The target is a TusE/DsrC/DsvC family sulfur relay protein from a Deltaproteobacteria bacterium: MPTVEYEGKSFNVDEDGFIDDFNNWNEDWMIYVKSTEGIEELTDEHKKVVEVLQAYYKKNGIAPMVRILSKVTGYKLKYIYELFPSGPGKGACKMAGLPKPTGCV

The starting binder is an antibody Fv: VH: QVQLVESGGGVVQPGRSLRLSCAASGFTLSRHDMHWVRQAPGKGLEWVAVIRGKGDSQYYTDSVKGRFTISRDNSKNTLYLQMNTLRAEDTAVYYCARGNPSTKSYSSSGMDVWGKGTTVTVSS VL: DIQMTQSPSSLSASVGDRVTITCRASQSVSKRLNWYQQKPGKAPKLLIYAASDLESGVPSRFSGSGSGTDFTLTISSLQPEDFATYYCQQTLFMPFTFGGGTKVEIK

Here is the predicted structure of the unmutated complex.
Amino acid sequence: MPTVEYEGKSFNVDEDGFIDDFNNWNEDWMIYVKSTEGIEELTDEHKKVVEVLQAYYKKNGIAPMVRILSKVTGYKLKYIYELFPSGPGKGACKMAGLPKPTGCV
Amino acid sequence: QVQLVESGGGVVQPGRSLRLSCAASGFTLSRHDMHWVRQAPGKGLEWVAVIRGKGDSQYYTDSVKGRFTISRDNSKNTLYLQMNTLRAEDTAVYYCARGNPSTKSYSSSGMDVWGKGTTVTVSS
Amino acid sequence: DIQMTQSPSSLSASVGDRVTITCRASQSVSKRLNWYQQKPGKAPKLLIYAASDLESGVPSRFSGSGSGTDFTLTISSLQPEDFATYYCQQTLFMPFTFGGGTKVEIK
């Protein structure tokens, strides 16, 4: 299983770099993904998107579709891309510790 | 001194329209998310709509979608709620409320400033 | 939509009593939970934000706790001016739903 090391912390990841088990997620994972995404500062808006994704995933077992994410956060898709340059899937879902989505673009 | 003052409520028949105004003073309205919250007689609070301080995105509770429009005029520091096709169940006191600042760094997340409310009564 | 269930719907208590009000969300709302106080004929007043942070000017007898789905508002020693209805509100998911309210009456 591939492993990522960042500032003394270790995470098991799949071949796309997503955390392999959502239950191993913690805030240190957010800091690691922040660094790989080139995000200068994690704002409360970043955290809100992550919290929405995690809560939705805990309840439904899948990531929300982009239209749903935009609706429930109150952020237009363009703004989600400003927060997460790699977009809701490779950016936001990855930071949230969700598996690589098929429907979260 | 931070203040919100609503106006424009009244008694109207079903199917008619009203526009509510919320005048803000002591702060820049466009730097905050701004909300409308309503309370039917003898009932609890119901969130109605928000306009985002950044980007002017609008979001609504399902029961008012397509009928209500939230907007603001930054030059007048005033929030509006255009209410079309009014129904009896829209009868309520309508409050405007100030939400979070649109900045990247903030610590407050509640609706910290509320107006006095304006009453809308929809009856035949 | 997130359902916010408050308990109890009403209560009566004496001055000096410890009062606990609960709020349960139908799914996790993280710490994005606010508490408001509303007196008859008045607008709501923010008491607690982010589940546990006391708004400026609110007496220290008010406190909030919880995360995820279960939250409490506690009044450590009830005062006559605390006669009001209390509402929780989640602000993680739009629409930002309120609980049904808890009316606190002073004996």
């Amino acid at each position: 299983m591939p492993t990522v090391e960042y500032e003394g912390k270790s995470f098991n990841v799949d071949e796309d770099g997503f955390i392999d088990d959502f239950n191993n997620w913690n805030e240190d994972w957010m800091i690691y993904v922040k660094s790989t995404e080139g995000i200068e500062e994690l704002t409360d808006e970043h955290k809100k998107v992550v919290e929405v994704l995690q809560a939705y995933y805990k309840k439904n077992g899948i990531a929300p579709m982009v239209r749903i994410l935009s609706k429930v956060t109150g952020y237009k898709l363009k703004y989600i891309y400003e927060l997460f340059p790699s977009g809701p899937g490779k950016g936001a879902c990855k930071m949230a510790g969700l598996p690589k989505p098929t429907g979260c673009v | 001194q931070v203040q919100l003052v609503e106006s424009g409520g009244g008694v109207v028949q079903p199917g008619r329209s009203l526009r509510l105004s919320c005048a803000a003073s002591g702060f820049t309205l466009s730097r905050h998310d701004m909300h409308w919250v309503r309370q039917a007689p003898g009932k609890g609070l119901e969130w109605v709509a928000v306009i985002r301080g950044k980007g002017d995105s609008q979001y609504y509770t399902d029961s008012v979608k397509g009928r209500f429009t939230i907007s603001r005029d930054n030059s007048k520091n005033t929030l509006y709620l255009q209410m079309n096709t009014l129904r009896a169940e829209d009868t309520a006191v309508y409050y405007c409320a100030r939400g979070n600042p649109s900045t990247k760094s903030y610590s407050s997340s509640g609706m910290d400033v509320w107006g006095k409310g304006t009453t809308v009564t929809v009856s035949s | 939509d997130i359902q916010m269930t408050q308990s109890p719907s009403s209560l009566s208590a004496s001055v000096g009593d410890r009062v606990t009000i609960t709020c349960r969300a139908s799914q996790s709302v993280s710490k994005r939970l606010n508490w408001y106080q509303q007196k008859p004929g008045k607008a709501p007043k923010l008491l607690i934000y982010a589940a546990s942070d006391l708004e400026s000017g609110v007496p220290s007898r008010f406190s909030g706790s919880g995360s995820g789905t279960d939250f409490t508002l506690t009044i450590s020693s009830l005062q006559p001016e605390d006669f009001a209805t209390y509402y929780c509100q989640q602000t993680l998911f739009m629409p930002f739903t309120f609980g049904g309210g808890t009316k606190v009456e002073i004996k």

Numbering is sequential along each chain. Binder residues are marked VH or VL, and unmarked residues are the target's. All structures and outcomes here are computed predictions, untested by experiment.

The site is largely helical, combining charged D44, K48 and E51 with nonpolar V52, A55 and V72, beside a loop carrying G74 and Y75. VL R32 in CDR-L1 pairs with the two acids, CDR-L3 covers the nonpolar patch, and CDR-H2 reaches the loop. Each mutant is compared with the reference, the best design so far.

Predicted affinity after VL T91I and VL L92N in CDR-L3 is sharply reduced. In the reference, the VL T91 backbone hydrogen-bonds to K48, and VL L92 rests against E51 and V52. The mutant has no reliable pose. A polar asparagine may suit V52 poorly, but either substitution could be responsible.

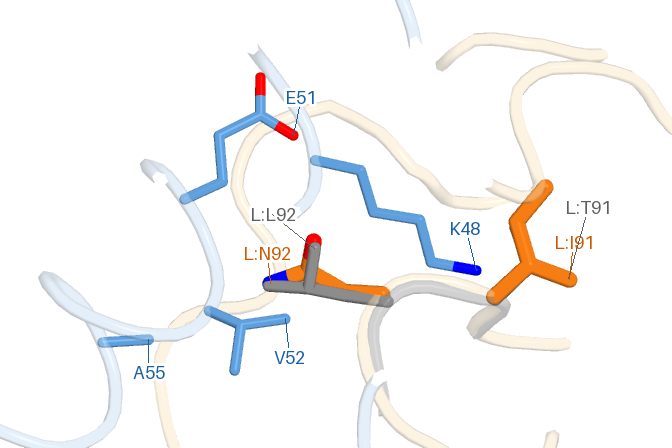
VL T91I and VL L92N overlaid on the reference pose near K48, E51 and V52, with old side chains gray, new ones orange and target residues blue. In every panel, a dashed line is a polar contact in that particular model; the discussion ignores those that don't recur across predictions.

When VL R32Y is introduced, the modelled complex is weaker. Tyrosine still lies against K48 and hydrogen-bonds to E51, but being neutral, it cannot replace arginine's salt bridges to D44 and E51, which probably explains the loss. VL S30 also stops packing against E51, while VL Q27 gains a hydrogen bond to K59.

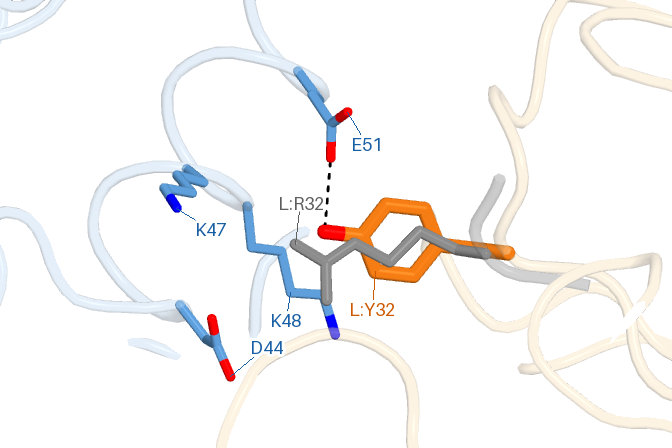
VL R32Y with D44, K48 and E51.

VH N100G, VL S30V and VL R32Y may render the binder far less potent, according to the prediction. No dependable pose emerges. Besides removing the salt bridges, this mutant takes away the VL S30 hydroxyl, which can hydrogen-bond to E51. VH N100 has no persistent target contact, though glycine there could loosen CDR-H3.

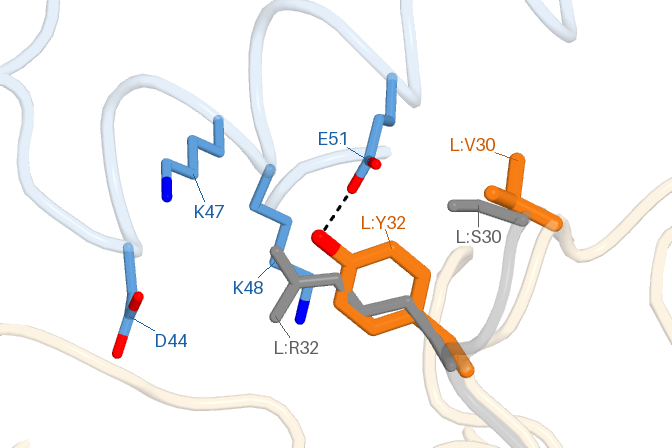
VL S30V and VL R32Y with D44, K48 and E51.

The complex bearing VH Y106S and VL M94L is predicted to be tighter, and this mutant becomes the reference. VH position 106 only grazes D44 with either side chain. VL L94 keeps methionine's backbone hydrogen bond and packing with V72, but no longer packs against G74. These contacts do not explain the gain, and neither substitution can be credited alone.

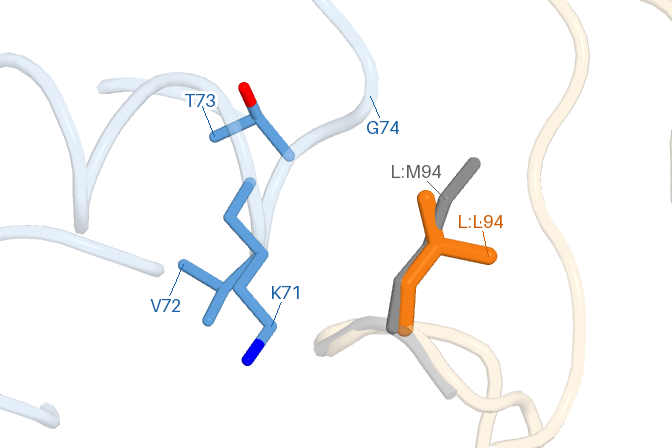
VL M94L with V72, T73 and G74.

Our model suggests that VH S57G, VH K104G and VH S105F greatly hinder recognition. VH S57 and VH K104 have only glancing contacts, whereas VH S105 in CDR-H3 shares a backbone hydrogen bond with D44. Phenylalanine instead settles against W25, M30, L42 and K47 in a shifted pose, and CDR-H2 loses packing on Y75 and Y79. New hydrophobic contacts can evidently accompany a poorer overall fit.

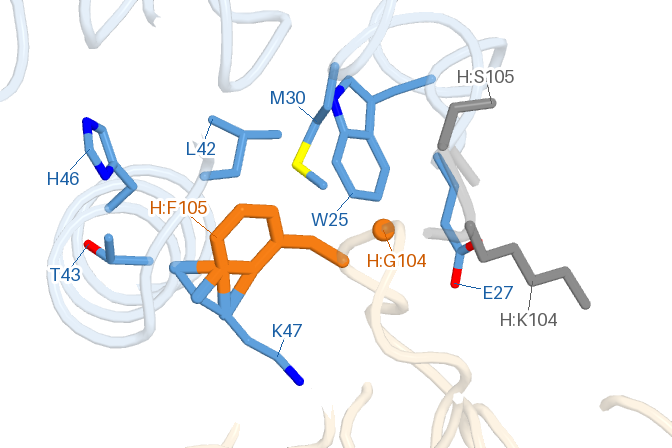
VH K104G and VH S105F near W25, E27, M30, L42 and K47, with the old binder overlaid on the new pose.

Computed affinity after VH K104G, VH S105F and VH S107Y falls steeply. The model cannot place this binder with confidence. The original residues sit by D44 and E45, so two aromatic rings may crowd that acidic edge, while losing the lysine removes a complementary charge.

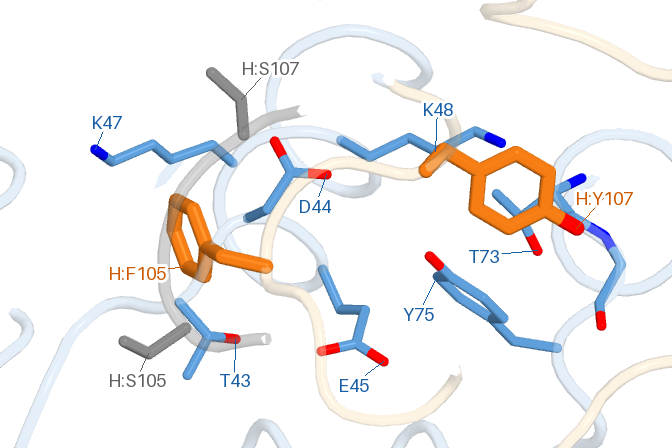
VH S105F and VH S107Y overlaid on the reference pose near D44, E45 and K48.

With VH S105Y alone, the predicted complex is much weaker. The serine's backbone bond to D44 gives way to an uncertain pose. This isolates the position and suggests that an aromatic ring fits badly here, consistent with both phenylalanine mutants.

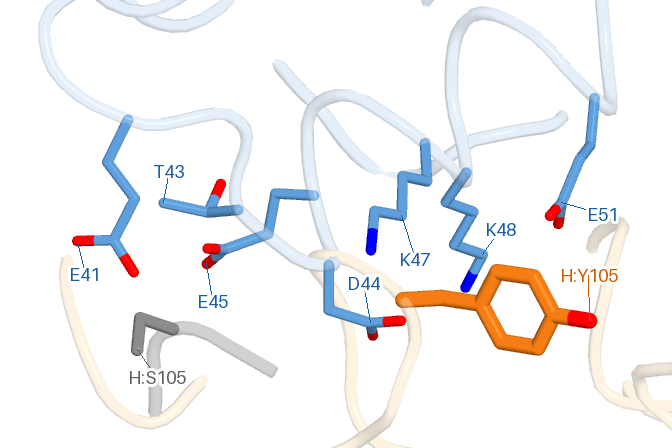
VH S105Y overlaid on the reference pose near E41, D44 and E45.

VH G55L and VH S107Y are expected to make the binder far less potent. VH G55 in CDR-H2 has no lasting contact, and VH S107 merely brushes D44. With no trustworthy pose for the mutant, the contacts cannot tell us which substitution does the damage.

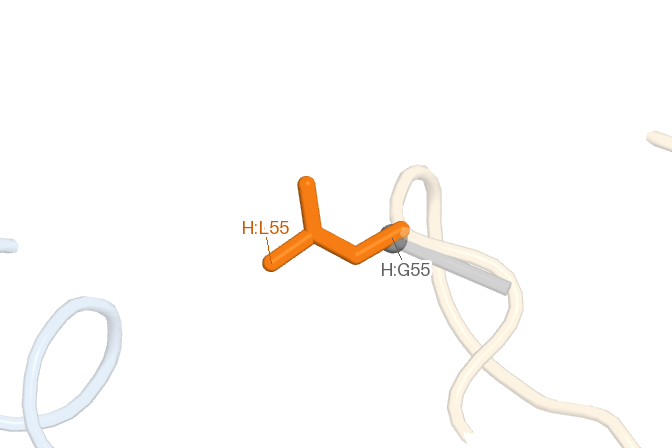
VH G55L overlaid on the reference pose, with no target residue close enough to draw.

The complex bearing VH S106R and VL R32Y is likely looser in the model. The new arginine, like the serine, hardly reaches D44. Tyrosine packs against K48 and E51 and hydrogen-bonds to the K48 backbone, and VH R52 gains packing on G74, but both salt bridges are gone. A positive charge added nearby apparently does not compensate.

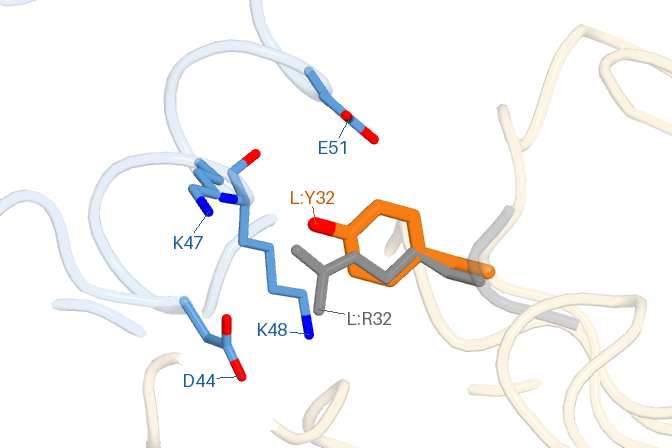
VL R32Y with D44, K48 and E51.

Our model suggests that VH R52S enhances recognition, so this mutant becomes the reference. The CDR-H2 arginine hydrogen-bonds to the G74 backbone and leans on Y75, whereas serine makes no sustained contact. Lost contacts do not explain a gain. Relief of repulsion is one possibility, since this arginine lies near K48 in the starting design.

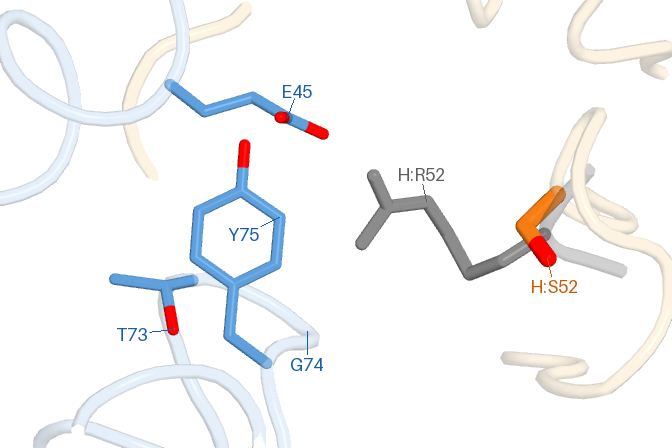
VH R52S with E45, G74 and Y75.

Predicted affinity after VH D56N and VL L94F is greatly reduced. VH position 56 loses its negative charge and its faint contact with K76. VL F94 retains the backbone bond to V72, but its ring packs against T73 and G74 rather than the valine. Either change could contribute.

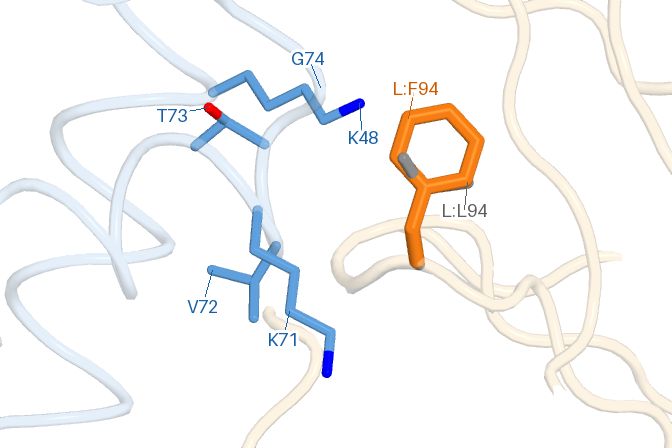
VL L94F with V72, T73 and G74.

When VH S105G and VL R32Q are introduced, the computed complex is far weaker. In the current reference, VH S105 hydrogen-bonds to E41 as well as D44, and VL R32 adds a bond to the D44 backbone to its salt bridges. Glycine has no hydroxyl and glutamine no charge, which may be why no convincing pose is found.

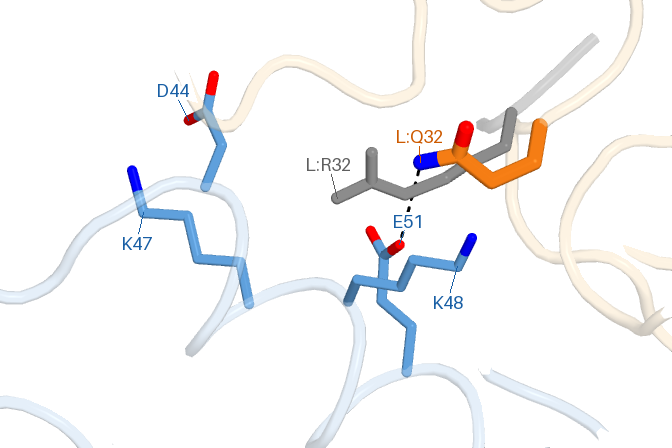
VL R32Q with D44, K48 and E51.

VH S105E, VL R32W and VL F93W are predicted to leave the binder much less potent. The pose is unresolved, and each substitution has a plausible cost. Glutamate brings negative charge toward E41 and D44, VL W32 cannot form salt bridges, and VL W93 may be too large where phenylalanine fits against V52, A55 and V72.

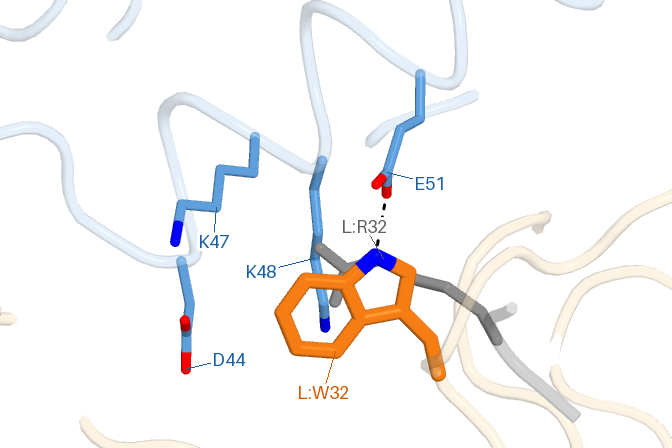
VL R32W with D44, K48 and E51.

The complex bearing VH S57A, VH Y59W and VL F93H is expected to be far looser. In the reference, VH S57 skims G74 and K76, while VH Y59 rests on G74 and hydrogen-bonds to its backbone. The mutant lacks a credible pose. Tryptophan may crowd the loop, and histidine is a more polar partner for the patch beneath VL F93.

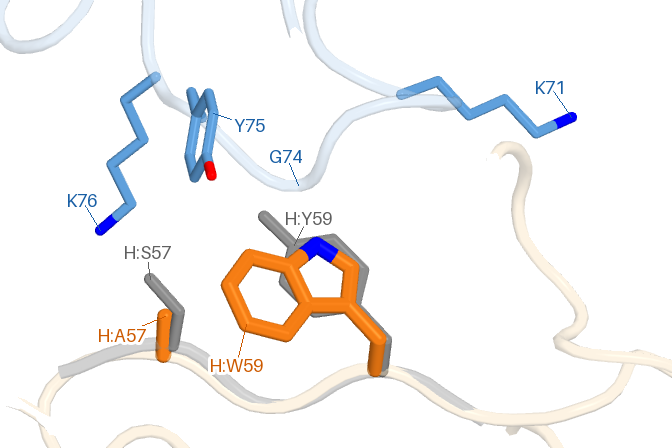
VH S57A and VH Y59W overlaid on the reference pose near G74, Y75 and K76.

Our model suggests that VH D56E, VH S105D and VL S28R strongly hinder recognition. Again the placement is uncertain. Aspartate at VH position 105 could repel E41 and D44, and a long arginine replaces the small VL S28 against A55. VH D56E keeps its charge at a position that scarcely meets K76.

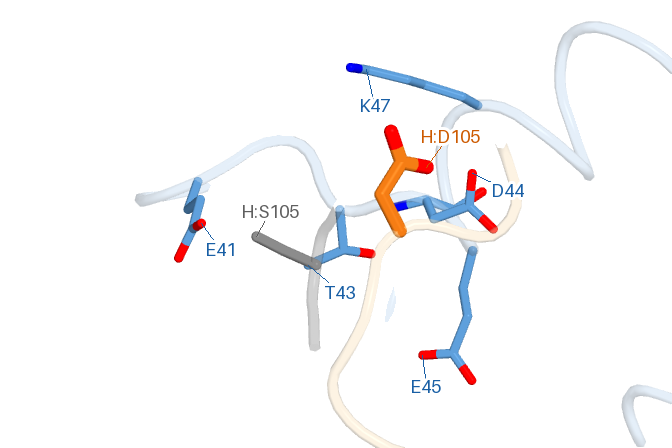
VH S105D overlaid on the reference pose near E41, D44 and E45.

Predicted affinity after VH G55L, VH Y59S and VH S105N is improved, and this mutant becomes the reference. Leucine packs against Y75 and Y79, where glycine offers nothing. VH S59 gives up the hydrogen bond to G74, and VH N105 loses the bonds to E41 and D44. The new hydrophobic packing is a plausible source of the gain, but it is not isolated, and VH G55L fares badly in the earlier mutant with VH S107Y.

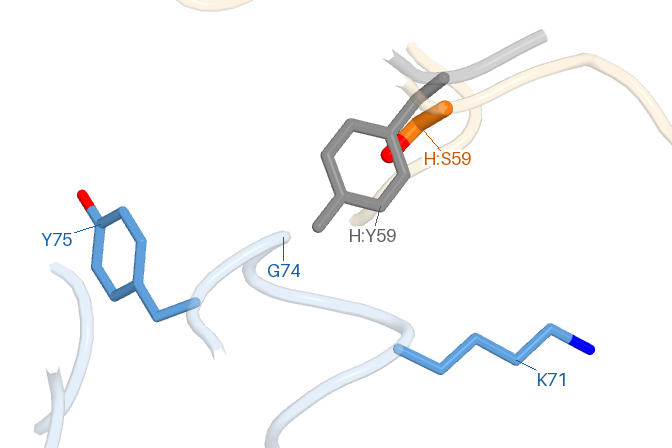
VH Y59S with K71, G74 and Y75.

This is the best design overall, predicted to bind far better than the start. It carries VH R52S, G55L, Y59S, S105N and Y106S, plus VL M94L: VH: QVQLVESGGGVVQPGRSLRLSCAASGFTLSRHDMHWVRQAPGKGLEWVAVISGKLDSQSYTDSVKGRFTISRDNSKNTLYLQMNTLRAEDTAVYYCARGNPSTKNSSSSGMDVWGKGTTVTVSS VL: DIQMTQSPSSLSASVGDRVTITCRASQSVSKRLNWYQQKPGKAPKLLIYAASDLESGVPSRFSGSGSGTDFTLTISSLQPEDFATYYCQQTLFLPFTFGGGTKVEIK

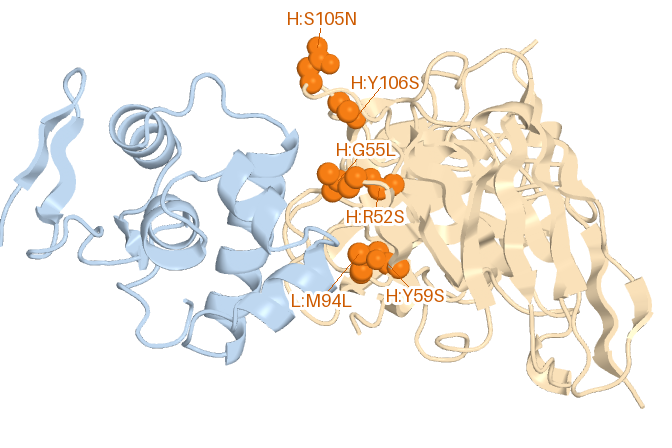
The final complex, with the target pale blue, the binder pale orange and side chains that differ from the start as orange spheres.

For this target, the predictions favor a light chain that matches both the charged and the nonpolar parts of the site. Keep arginine at VL position 32 to bridge D44 and E51. Keep hydrophobic VL L92, VL F93 and VL L94 over V52, A55 and V72, along with the backbone bonds from CDR-L3 to K48 and V72. Most evidence for these CDR-L3 preferences comes from combined substitutions, so it is less secure.

In the heavy chain, the favored arrangement has VH K54 forming a salt bridge with E45 and a hydrogen bond with Y79, VH L55 against Y75 and Y79, and a small serine at VH position 52. Hydrogen bonds to G74 appear dispensable. Avoid neutral replacements for VL R32 and aromatics at VH position 105, where serine or asparagine is accommodated. More tentatively, avoid acids at that position, tyrosine at VH position 107, and larger or more polar residues over the nonpolar patch.